# Nanobody replacements against an XRE-family regulator

The target is a transcriptional regulator with an XRE-family helix-turn-helix domain, from Actinomycetes.

Target sequence: MTDGNRTGSALQEQAVQHLCRVLRSARETRGLTQAQIAESAGMTRNHYQLLEAGRSATGDLANPRLSTICALANVLELPLGDLLA

Starting nanobody, numbered sequentially along the chain: QVQLVESGGGLVQAGGSLRLSCAASGRTGSIQAIGWFRQAPGKEREFVAAIRWLLGTTYYADSVKGRFTISRDNAKNTVYLQMNSLKPEDTAVYYCAAKINTYNDYSAEAYDYWGQGTQVTVSS

The two are predicted to dock like this:
């Protein structure tokens, strides 16, 4: 029997990949640097860089807080839903 | 930790123009938006205009749209409010305010730091 957490993990991987694509595209389209977004969103550049790469500081799959996602949506002027799906 | 200083207020005849300045200092990198509000005697403070710090997106109250322009000088950390076609109804103390939170709320309650205000008086 497949582990039910595996289904949740697969969805998290998909969500993180989507988040990375949207963040990168939004930043590039707006002509922004990672440092500019990080400063505006109240996070370090290293933290934002890892997030855009889909990783945590420990090298695990990124698991940003909802508040981080909301701050990025506001900073980039995107609907929150666009970051998630 | 953000300080704001308004300038440029004064007396002007109806139909005239003024340009207000809002100079920001301190931790300006955390600013999400600068807004202008105004308060006439006996009235509540009302929203006039706002500009998003990073992307420069602008918002205006309906009562000033087409007459007022908000802008930012990136080099000086200064926001301007160009007020054209002024009316006696525009008479008020004008305040600039800085929003450092990332909530999508531009009401006065959402602004974290406030200047001391500059008087604008429009005579007939």
């Amino acid at each position: 029997m497949t582990d039910g957490n595996r289904t949740g993990s697969a969805l998290q991987e998909q969500a993180v990949q989507h988040l990375c694509r949207v963040l990168r595209s939004a930043r590039e389209t707006r002509g922004l640097t990672q440092a500019q977004i990080a400063e505006s969103a109240g996070m370090t550049r290293n933290h934002y860089q890892l997030l855009e790469a889909g990783r945590s500081a420990t090298g695990d799959l990124a698991n940003p807080r909802l508040s981080t996602i909301c701050a990025l949506a506001n900073v980039l002027e995107l609907p929150l839903g666009d970051l998630l799906a | 930790q953000v300080q704001l200083v308004e300038s440029g207020g004064g007396l002007v005849q109806a139909g005239g123009s003024l340009r207000l300045s809002c100079a920001a200092s301190g931790r300006t990198g955390s600013i999400q938006a600068i807004g202008w509000f105004r308060q006439a005697p006996g009235k509540e403070r009302e929203f006039v205009a706002a500009i998003r710090w990073l992307l420069g997106t602008t918002y205006y109250a309906d009562s000033v749209k087409g007459r007022f322009t908000i802008s930012r000088d990136n080099a000086k950390n200064t926001v301007y409010l160009q007020m054209n076609s002024l009316k006696p109804e525009d008479t008020a103390v004008y305040y600039c305010a800085a929003k450092i939170n990332t909530y999508n709320d531009y009401s006065a309650e959402a602004y974290d730091y406030w200047g001391q205000g500059t008087q604008v008086t429009v005579s007939s």

All structures and outcomes here are computed, and none has been measured.

## Round 1: valine in place of Ile100

Problem: The starting nanobody is the initial reference. Its Ile100, in CDR3, has no steady target contact. What does valine do here?

Solution: The replacement is predicted to be neutral, and the reference stays. Valine makes no steady contact either, so the missing carbon probably matters little.

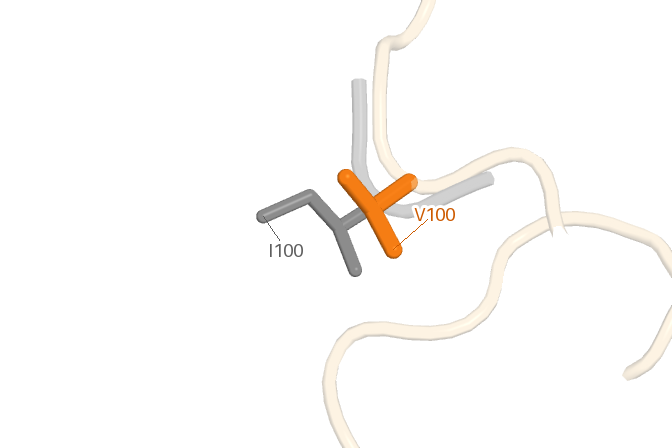
Valine in place of Ile100, with old side chains gray, new ones orange and target residues blue in close-ups, though none is near enough to draw here. The close-ups each come from a single predicted structure, whose polar contacts are dashed; the description keeps to bonds found in a majority of the models.

## Round 2: valine in place of Tyr103

Problem: Binder Tyr103, in CDR3, only grazes target Asn74. How does the smaller valine fare?

Solution: The predicted effect is neutral, so the reference is unchanged. Valine has no steady contact, suggesting that the ring contributes little.

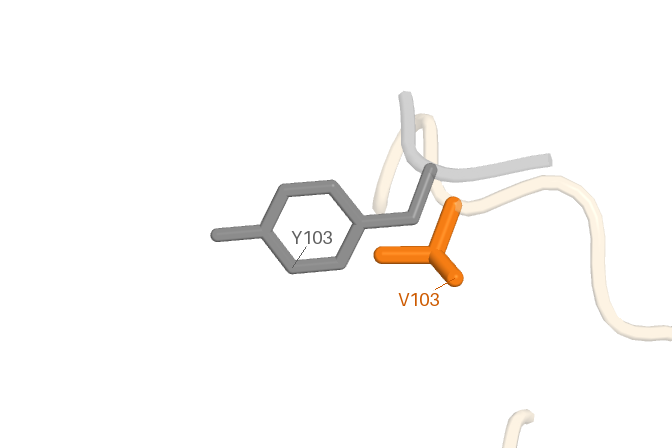
Valine in place of Tyr103, with no target residue near enough to draw.

## Round 3: leucine in place of Gly29, alanine in place of Leu54, valine in place of Leu55

Problem: Binder Gly29, in CDR1, brushes target Glu39 and Ser40. In CDR2, Leu54 rests on target Leu32, and Leu55 on target Arg30, Leu32 and Glu77. What follows from these replacements?

Solution: Together they are predicted to be strongly deleterious, and the reference stands. The variant has no reliable placement on the target. Shortening both leucines may remove nonpolar contact, though added bulk at 29 could also matter.

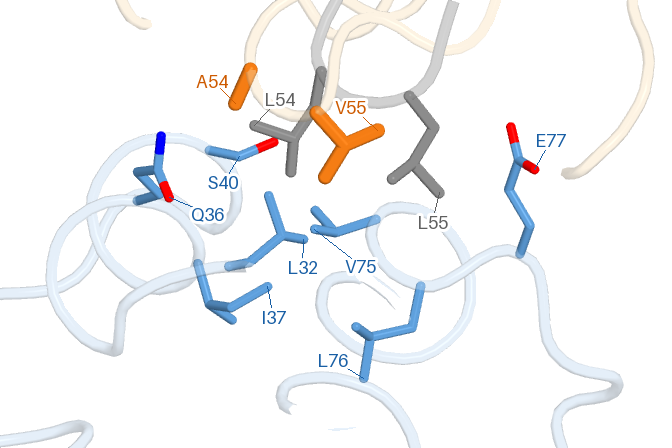
Alanine in place of Leu54 and valine in place of Leu55, with target Leu32, Val75, Leu76 and Glu77.

## Round 4: isoleucine in place of Thr102

Problem: Binder Thr102, in CDR3, lies against helical target residues Ala71 and Asn74, and its backbone hydrogen-bonds to Asn74. What does nonpolar isoleucine change?

Solution: The prediction is neutral, and threonine stays. Isoleucine keeps these contacts and also reaches target Cys70. The hydroxyl seems dispensable here, plausibly because the hydrogen bond comes from the backbone.

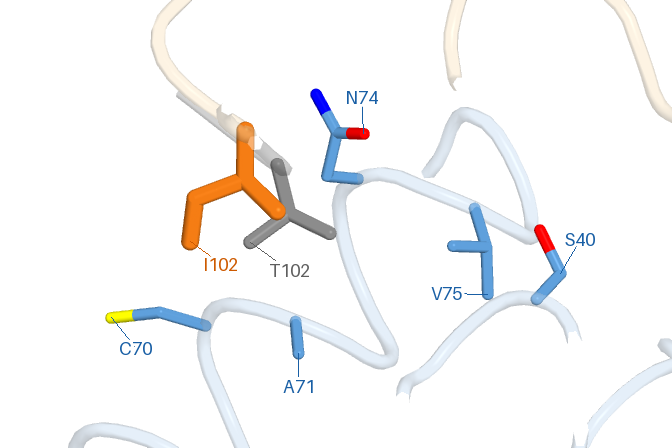
Isoleucine in place of Thr102, with target Cys70, Ala71 and Asn74.

## Round 5: methionine in place of Thr102

Problem: How does long, unbranched methionine compare with binder Thr102 against target Ala71 and Asn74?

Solution: Methionine is predicted to be beneficial, and this variant becomes the reference. It keeps threonine's contacts and extends to target Ala41, while binder Leu54 gains contact with target Gln36, Ser40 and Val75. The flexible chain probably spans the nonpolar surface between the alanines and may let CDR2 settle closer.

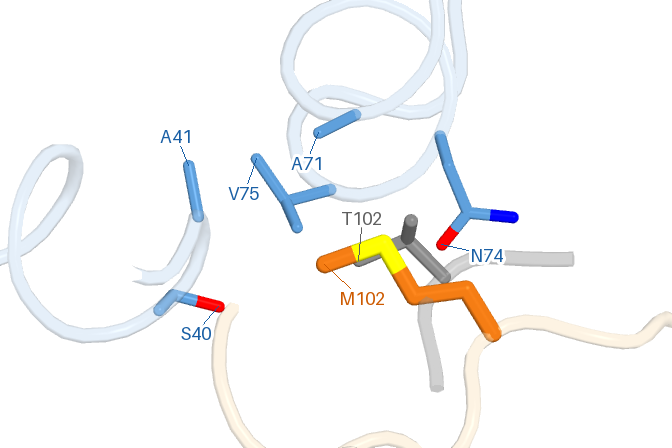
Methionine in place of Thr102, with target Ala41, Ala71 and Asn74.

## Round 6: lysine in place of Arg52, phenylalanine in place of Leu55, isoleucine in place of Thr57

Problem: In CDR2, binder Arg52 hydrogen-bonds to target Asn74, including its backbone, and lies against target Glu77 in a salt bridge. Thr57 hydrogen-bonds to that glutamate, and Leu55 now touches target Arg30, Leu76 and Glu77. How does this combination fare?

Solution: A strongly deleterious effect is predicted, so the reference holds. No dependable binding arrangement emerges. Lysine keeps the charge but lacks arginine's broad hydrogen-bonding head, and isoleucine has no hydroxyl for Glu77. Either change, or the phenylalanine ring, could be responsible.

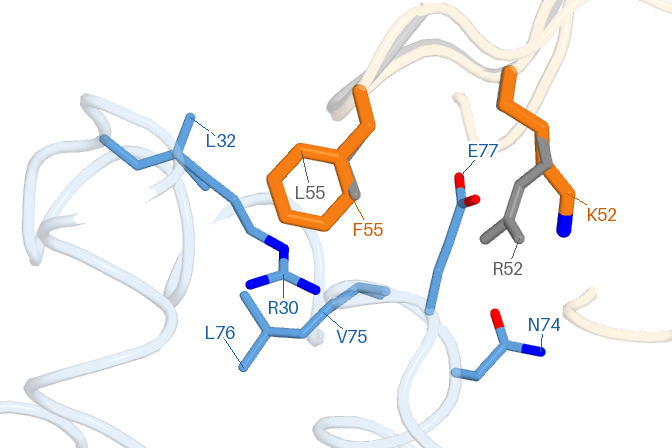
Lysine in place of Arg52 and phenylalanine in place of Leu55, overlaid on the reference pose with target Arg30, Asn74 and Glu77.

## Round 7: methionine in place of Gln32, phenylalanine in place of Leu54, isoleucine in place of Met102

Problem: Binder Gln32, in CDR1, hydrogen-bonds to the backbone of target Ser40. Leu54 touches target Leu32, Gln36, Ser40 and Val75, and Met102 touches target Ala41, Ala71 and Asn74. What does this set do?

Solution: It is predicted to be highly deleterious and is not kept. The variant's position on the target is uncertain. Isoleucine at 102 matches threonine in round 4, so the lost amide at 32 or the ring at 54 may add to the cost of giving up Met102.

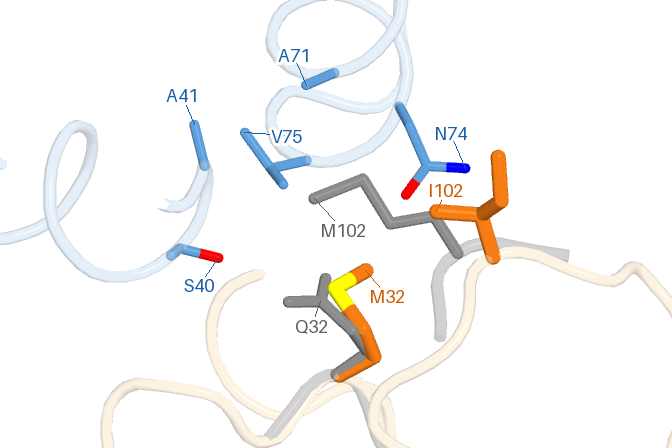
Methionine in place of Gln32 and isoleucine in place of Met102, overlaid on the reference pose with target Ser40, Ala41, Ala71 and Asn74.

## Round 8: lysine in place of Gly29, glycine in place of Leu54, serine in place of Leu55

Problem: Binder Gly29 sits at the edge of target Glu39 and Ser40, while the two leucines cover the patch around target Leu32, Val75 and Leu76. What is the effect?

Solution: The combination is strongly deleterious in the prediction, and the reference remains. No convincing complex forms in the model. As in round 3, lost leucine bulk is a plausible cause but cannot be separated from the change at 29.

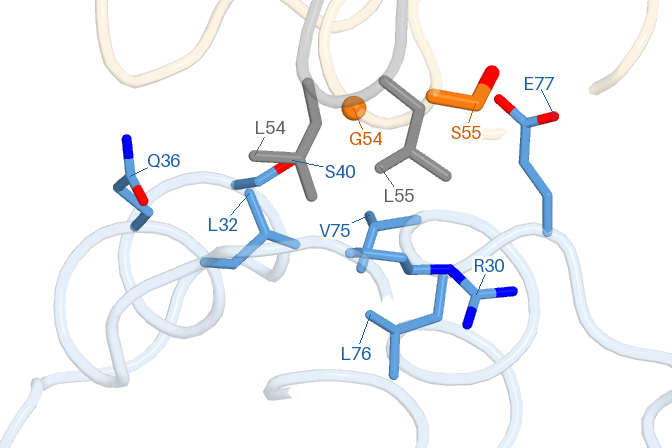
Glycine in place of Leu54 and serine in place of Leu55, overlaid on the reference pose with target Leu32, Val75 and Leu76.

## Round 9: valine in place of Met102

Problem: Binder Met102 reaches target Ala41, Ala71 and Asn74. How does short, branched valine compare?

Solution: Valine is predicted to be strongly deleterious, and methionine stays. The backbone bond survives, but packing shrinks to Ala71, and binder Arg52 loses a hydrogen bond to Asn74. Valine may cover too little surface, although size alone cannot explain why the similarly small threonine is tolerated.

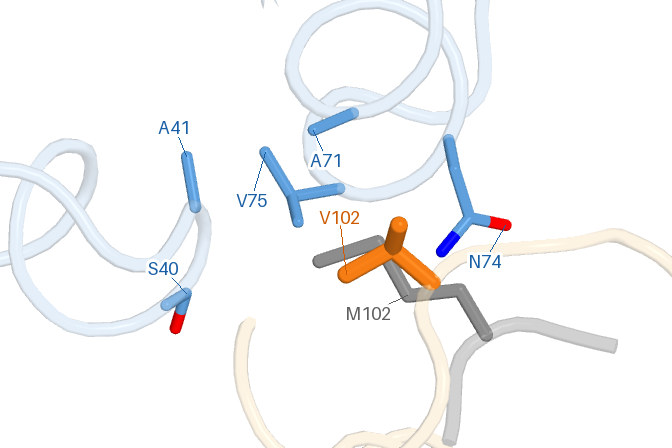
Valine in place of Met102, with target Ala41, Ala71 and Asn74.

## Round 10: lysine in place of Arg52, phenylalanine in place of Leu54, arginine in place of Leu55

Problem: Binder Arg52 links target Asn74 and Glu77, Leu54 lies by target Leu32 and Val75, and Leu55 touches target Arg30, Leu76 and Glu77. How does CDR2 respond?

Solution: The predicted outcome is strongly deleterious, leaving the reference in place. The variant cannot be placed with confidence. Possible causes include weaker hydrogen bonding at 52, crowding at 54 and repulsion between the new Arg55 and target Arg30.

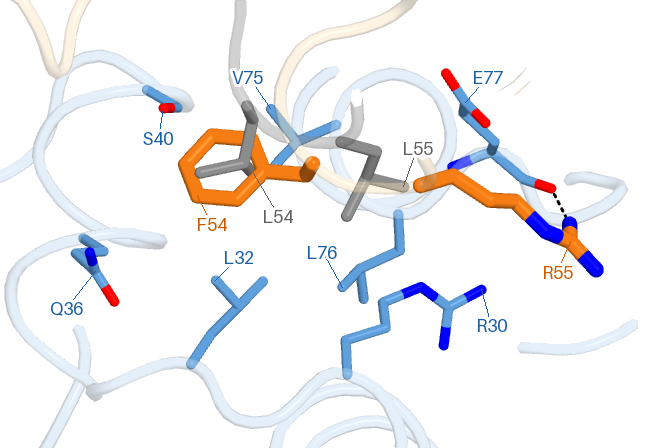
Phenylalanine in place of Leu54 and arginine in place of Leu55, with target Arg30, Leu32, Val75 and Glu77.

## Round 11: valine in place of Tyr103

Problem: Beside Met102, binder Tyr103 has no steady target contact. What does valine do in this setting?

Solution: It is predicted to be neutral, and tyrosine stays. Valine also lacks steady contact, consistent with a position outside the main interface.

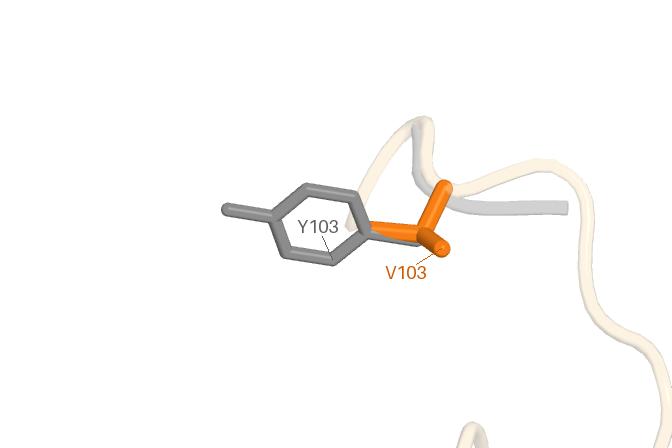
Valine in place of Tyr103, with no target residue within drawing range.

## Round 12: tyrosine in place of Gln32, methionine in place of Arg52, isoleucine in place of Leu55

Problem: Binder Gln32 bonds to the backbone of target Ser40, Arg52 to target Asn74 and Glu77, and Leu55 rests on target Arg30, Leu76 and Glu77. What results?

Solution: These replacements are predicted to be severely deleterious and are dropped. No trustworthy pose is found. Methionine cannot form arginine's salt bridge, a likely cost, but the other replacements may contribute.

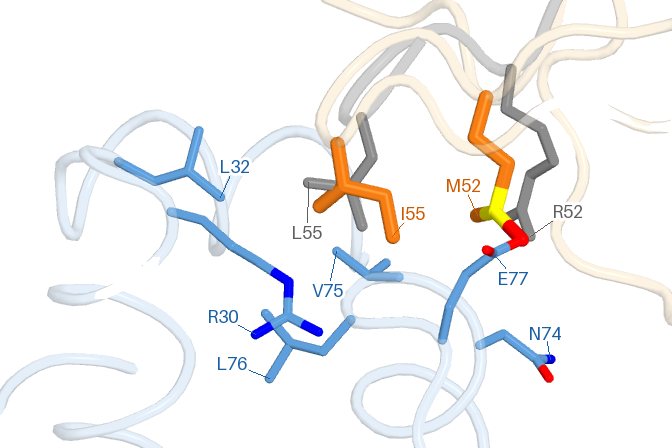
Methionine in place of Arg52 and isoleucine in place of Leu55, with target Arg30, Asn74 and Glu77.

## Round 13: isoleucine in place of Leu55

Problem: Binder Leu55 contacts target Arg30, Leu76 and Glu77. How does its isomer fare alone?

Solution: Isoleucine is predicted to be deleterious, so leucine stays. It touches the same residues, so the contacts do not explain the result. Branching nearer the backbone may suit this loop less well.

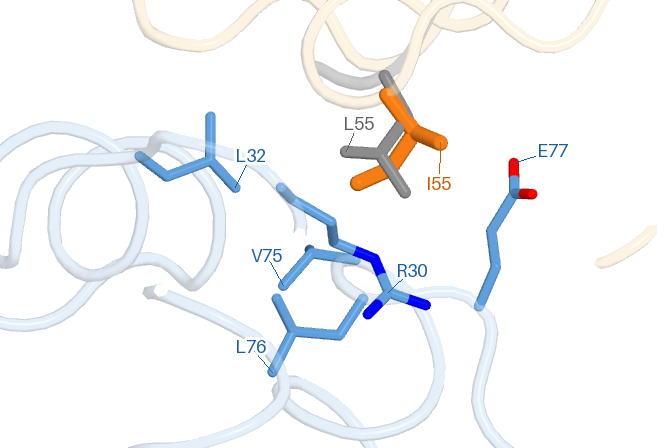
Isoleucine in place of Leu55, with target Arg30, Leu76 and Glu77.

## Round 14: leucine in place of Gln32, glycine in place of Met102, phenylalanine in place of Tyr103

Problem: Binder Gln32 bonds to the backbone of target Ser40, Met102 spans target Ala41, Ala71 and Asn74, and Tyr103 has no steady partner. What is their joint effect when replaced?

Solution: The prediction is strongly deleterious, and the reference is retained. The variant lacks a credible docking position. Since 103 tolerates valine, the missing amide at 32 and missing side chain at 102 are the likelier causes.

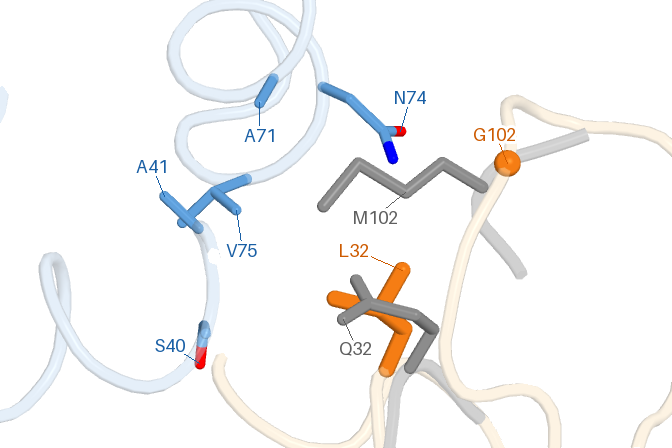
Leucine in place of Gln32 and glycine in place of Met102, with target Ser40, Ala41, Ala71 and Asn74.

## Round 15: asparagine in place of Gln32, valine in place of Ile100, threonine in place of Met102

Problem: Binder Gln32 bonds to the backbone of target Ser40, Ile100 has no steady contact, and Met102 touches target Ala41, Ala71 and Asn74. How does this trio fare?

Solution: It is predicted to be beneficial and becomes the reference. Asn32 hydrogen-bonds to target Asn74 instead of Ser40, and binder Asn104 and Tyr106, in CDR3, gain bonds to Asn74 too. Thr102 regains its original contacts, Val100 has no steady partner, and Leu54 loses target Gln36, Ser40 and Val75.

The richer network around Asn74 probably outweighs the lost packing. Asn32 is a plausible driver, since Val100 alone is neutral and Thr102 restores the starting residue, but it is never tested alone.

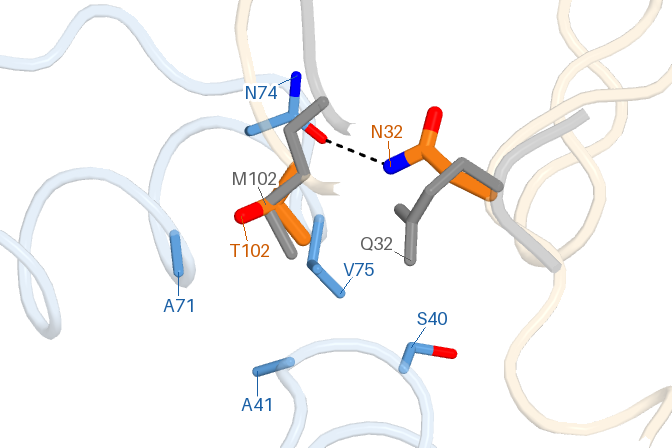
Asparagine in place of Gln32 and threonine in place of Met102, with target Ser40, Ala71 and Asn74.

## Round 16: valine in place of Tyr103

Problem: In this reference, binder Tyr103 lightly touches target Asn74. Does valine make a difference?

Solution: The replacement is predicted to be neutral and is not adopted. Valine grazes Asn74 too, so the neighboring hydrogen bonds apparently do not need the ring.

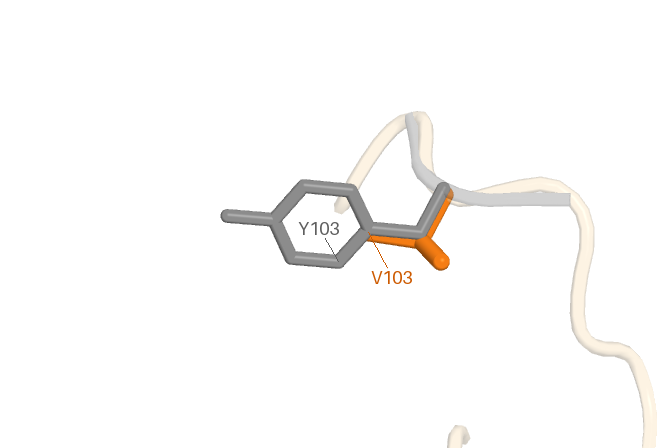
Valine in place of Tyr103, with no target residue close enough to be shown.

## The resulting design and what the target favors

The best design comes from round 15 and differs from the start by asparagine in place of Gln32 and valine in place of Ile100. It is predicted to be far better than the start, with moderate confidence in its interface.

Final sequence: QVQLVESGGGLVQAGGSLRLSCAASGRTGSINAIGWFRQAPGKEREFVAAIRWLLGTTYYADSVKGRFTISRDNAKNTVYLQMNSLKPEDTAVYYCAAKVNTYNDYSAEAYDYWGQGTQVTVSS

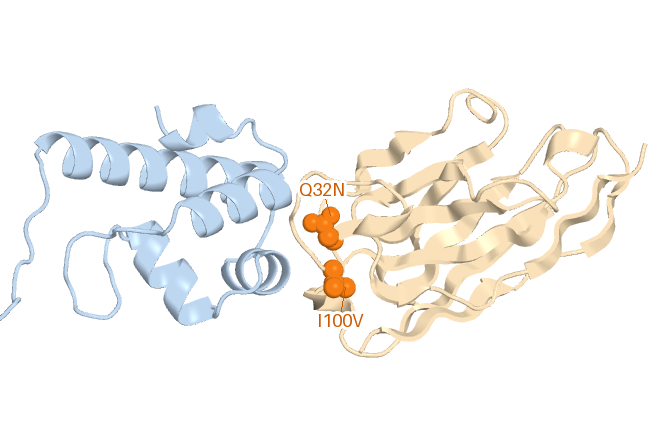
The whole final complex, with the target pale blue, the binder pale orange and side chains that differ from the start as orange spheres.

The predictions favor surrounding target Asn74 with hydrogen-bonding partners: binder Asn32, Arg52, Asn104, Tyr106 and the backbone at 102. Target Glu77 is matched by the positive charge of Arg52 and the hydroxyl of Thr57. Binder leucines at 54 and 55 cover target Leu32, Leu76 and their surroundings, and even isoleucine at 55 is disfavored.

At binder position 102, facing target Ala71, methionine is favored alongside Gln32, while threonine serves in the best design. Positions 100 and 103 tolerate valine. The predictions argue against valine at 102 and, on the evidence of combined replacements only, against removing the amide at 32, replacing Arg52, or making the CDR2 leucines smaller, aromatic or charged.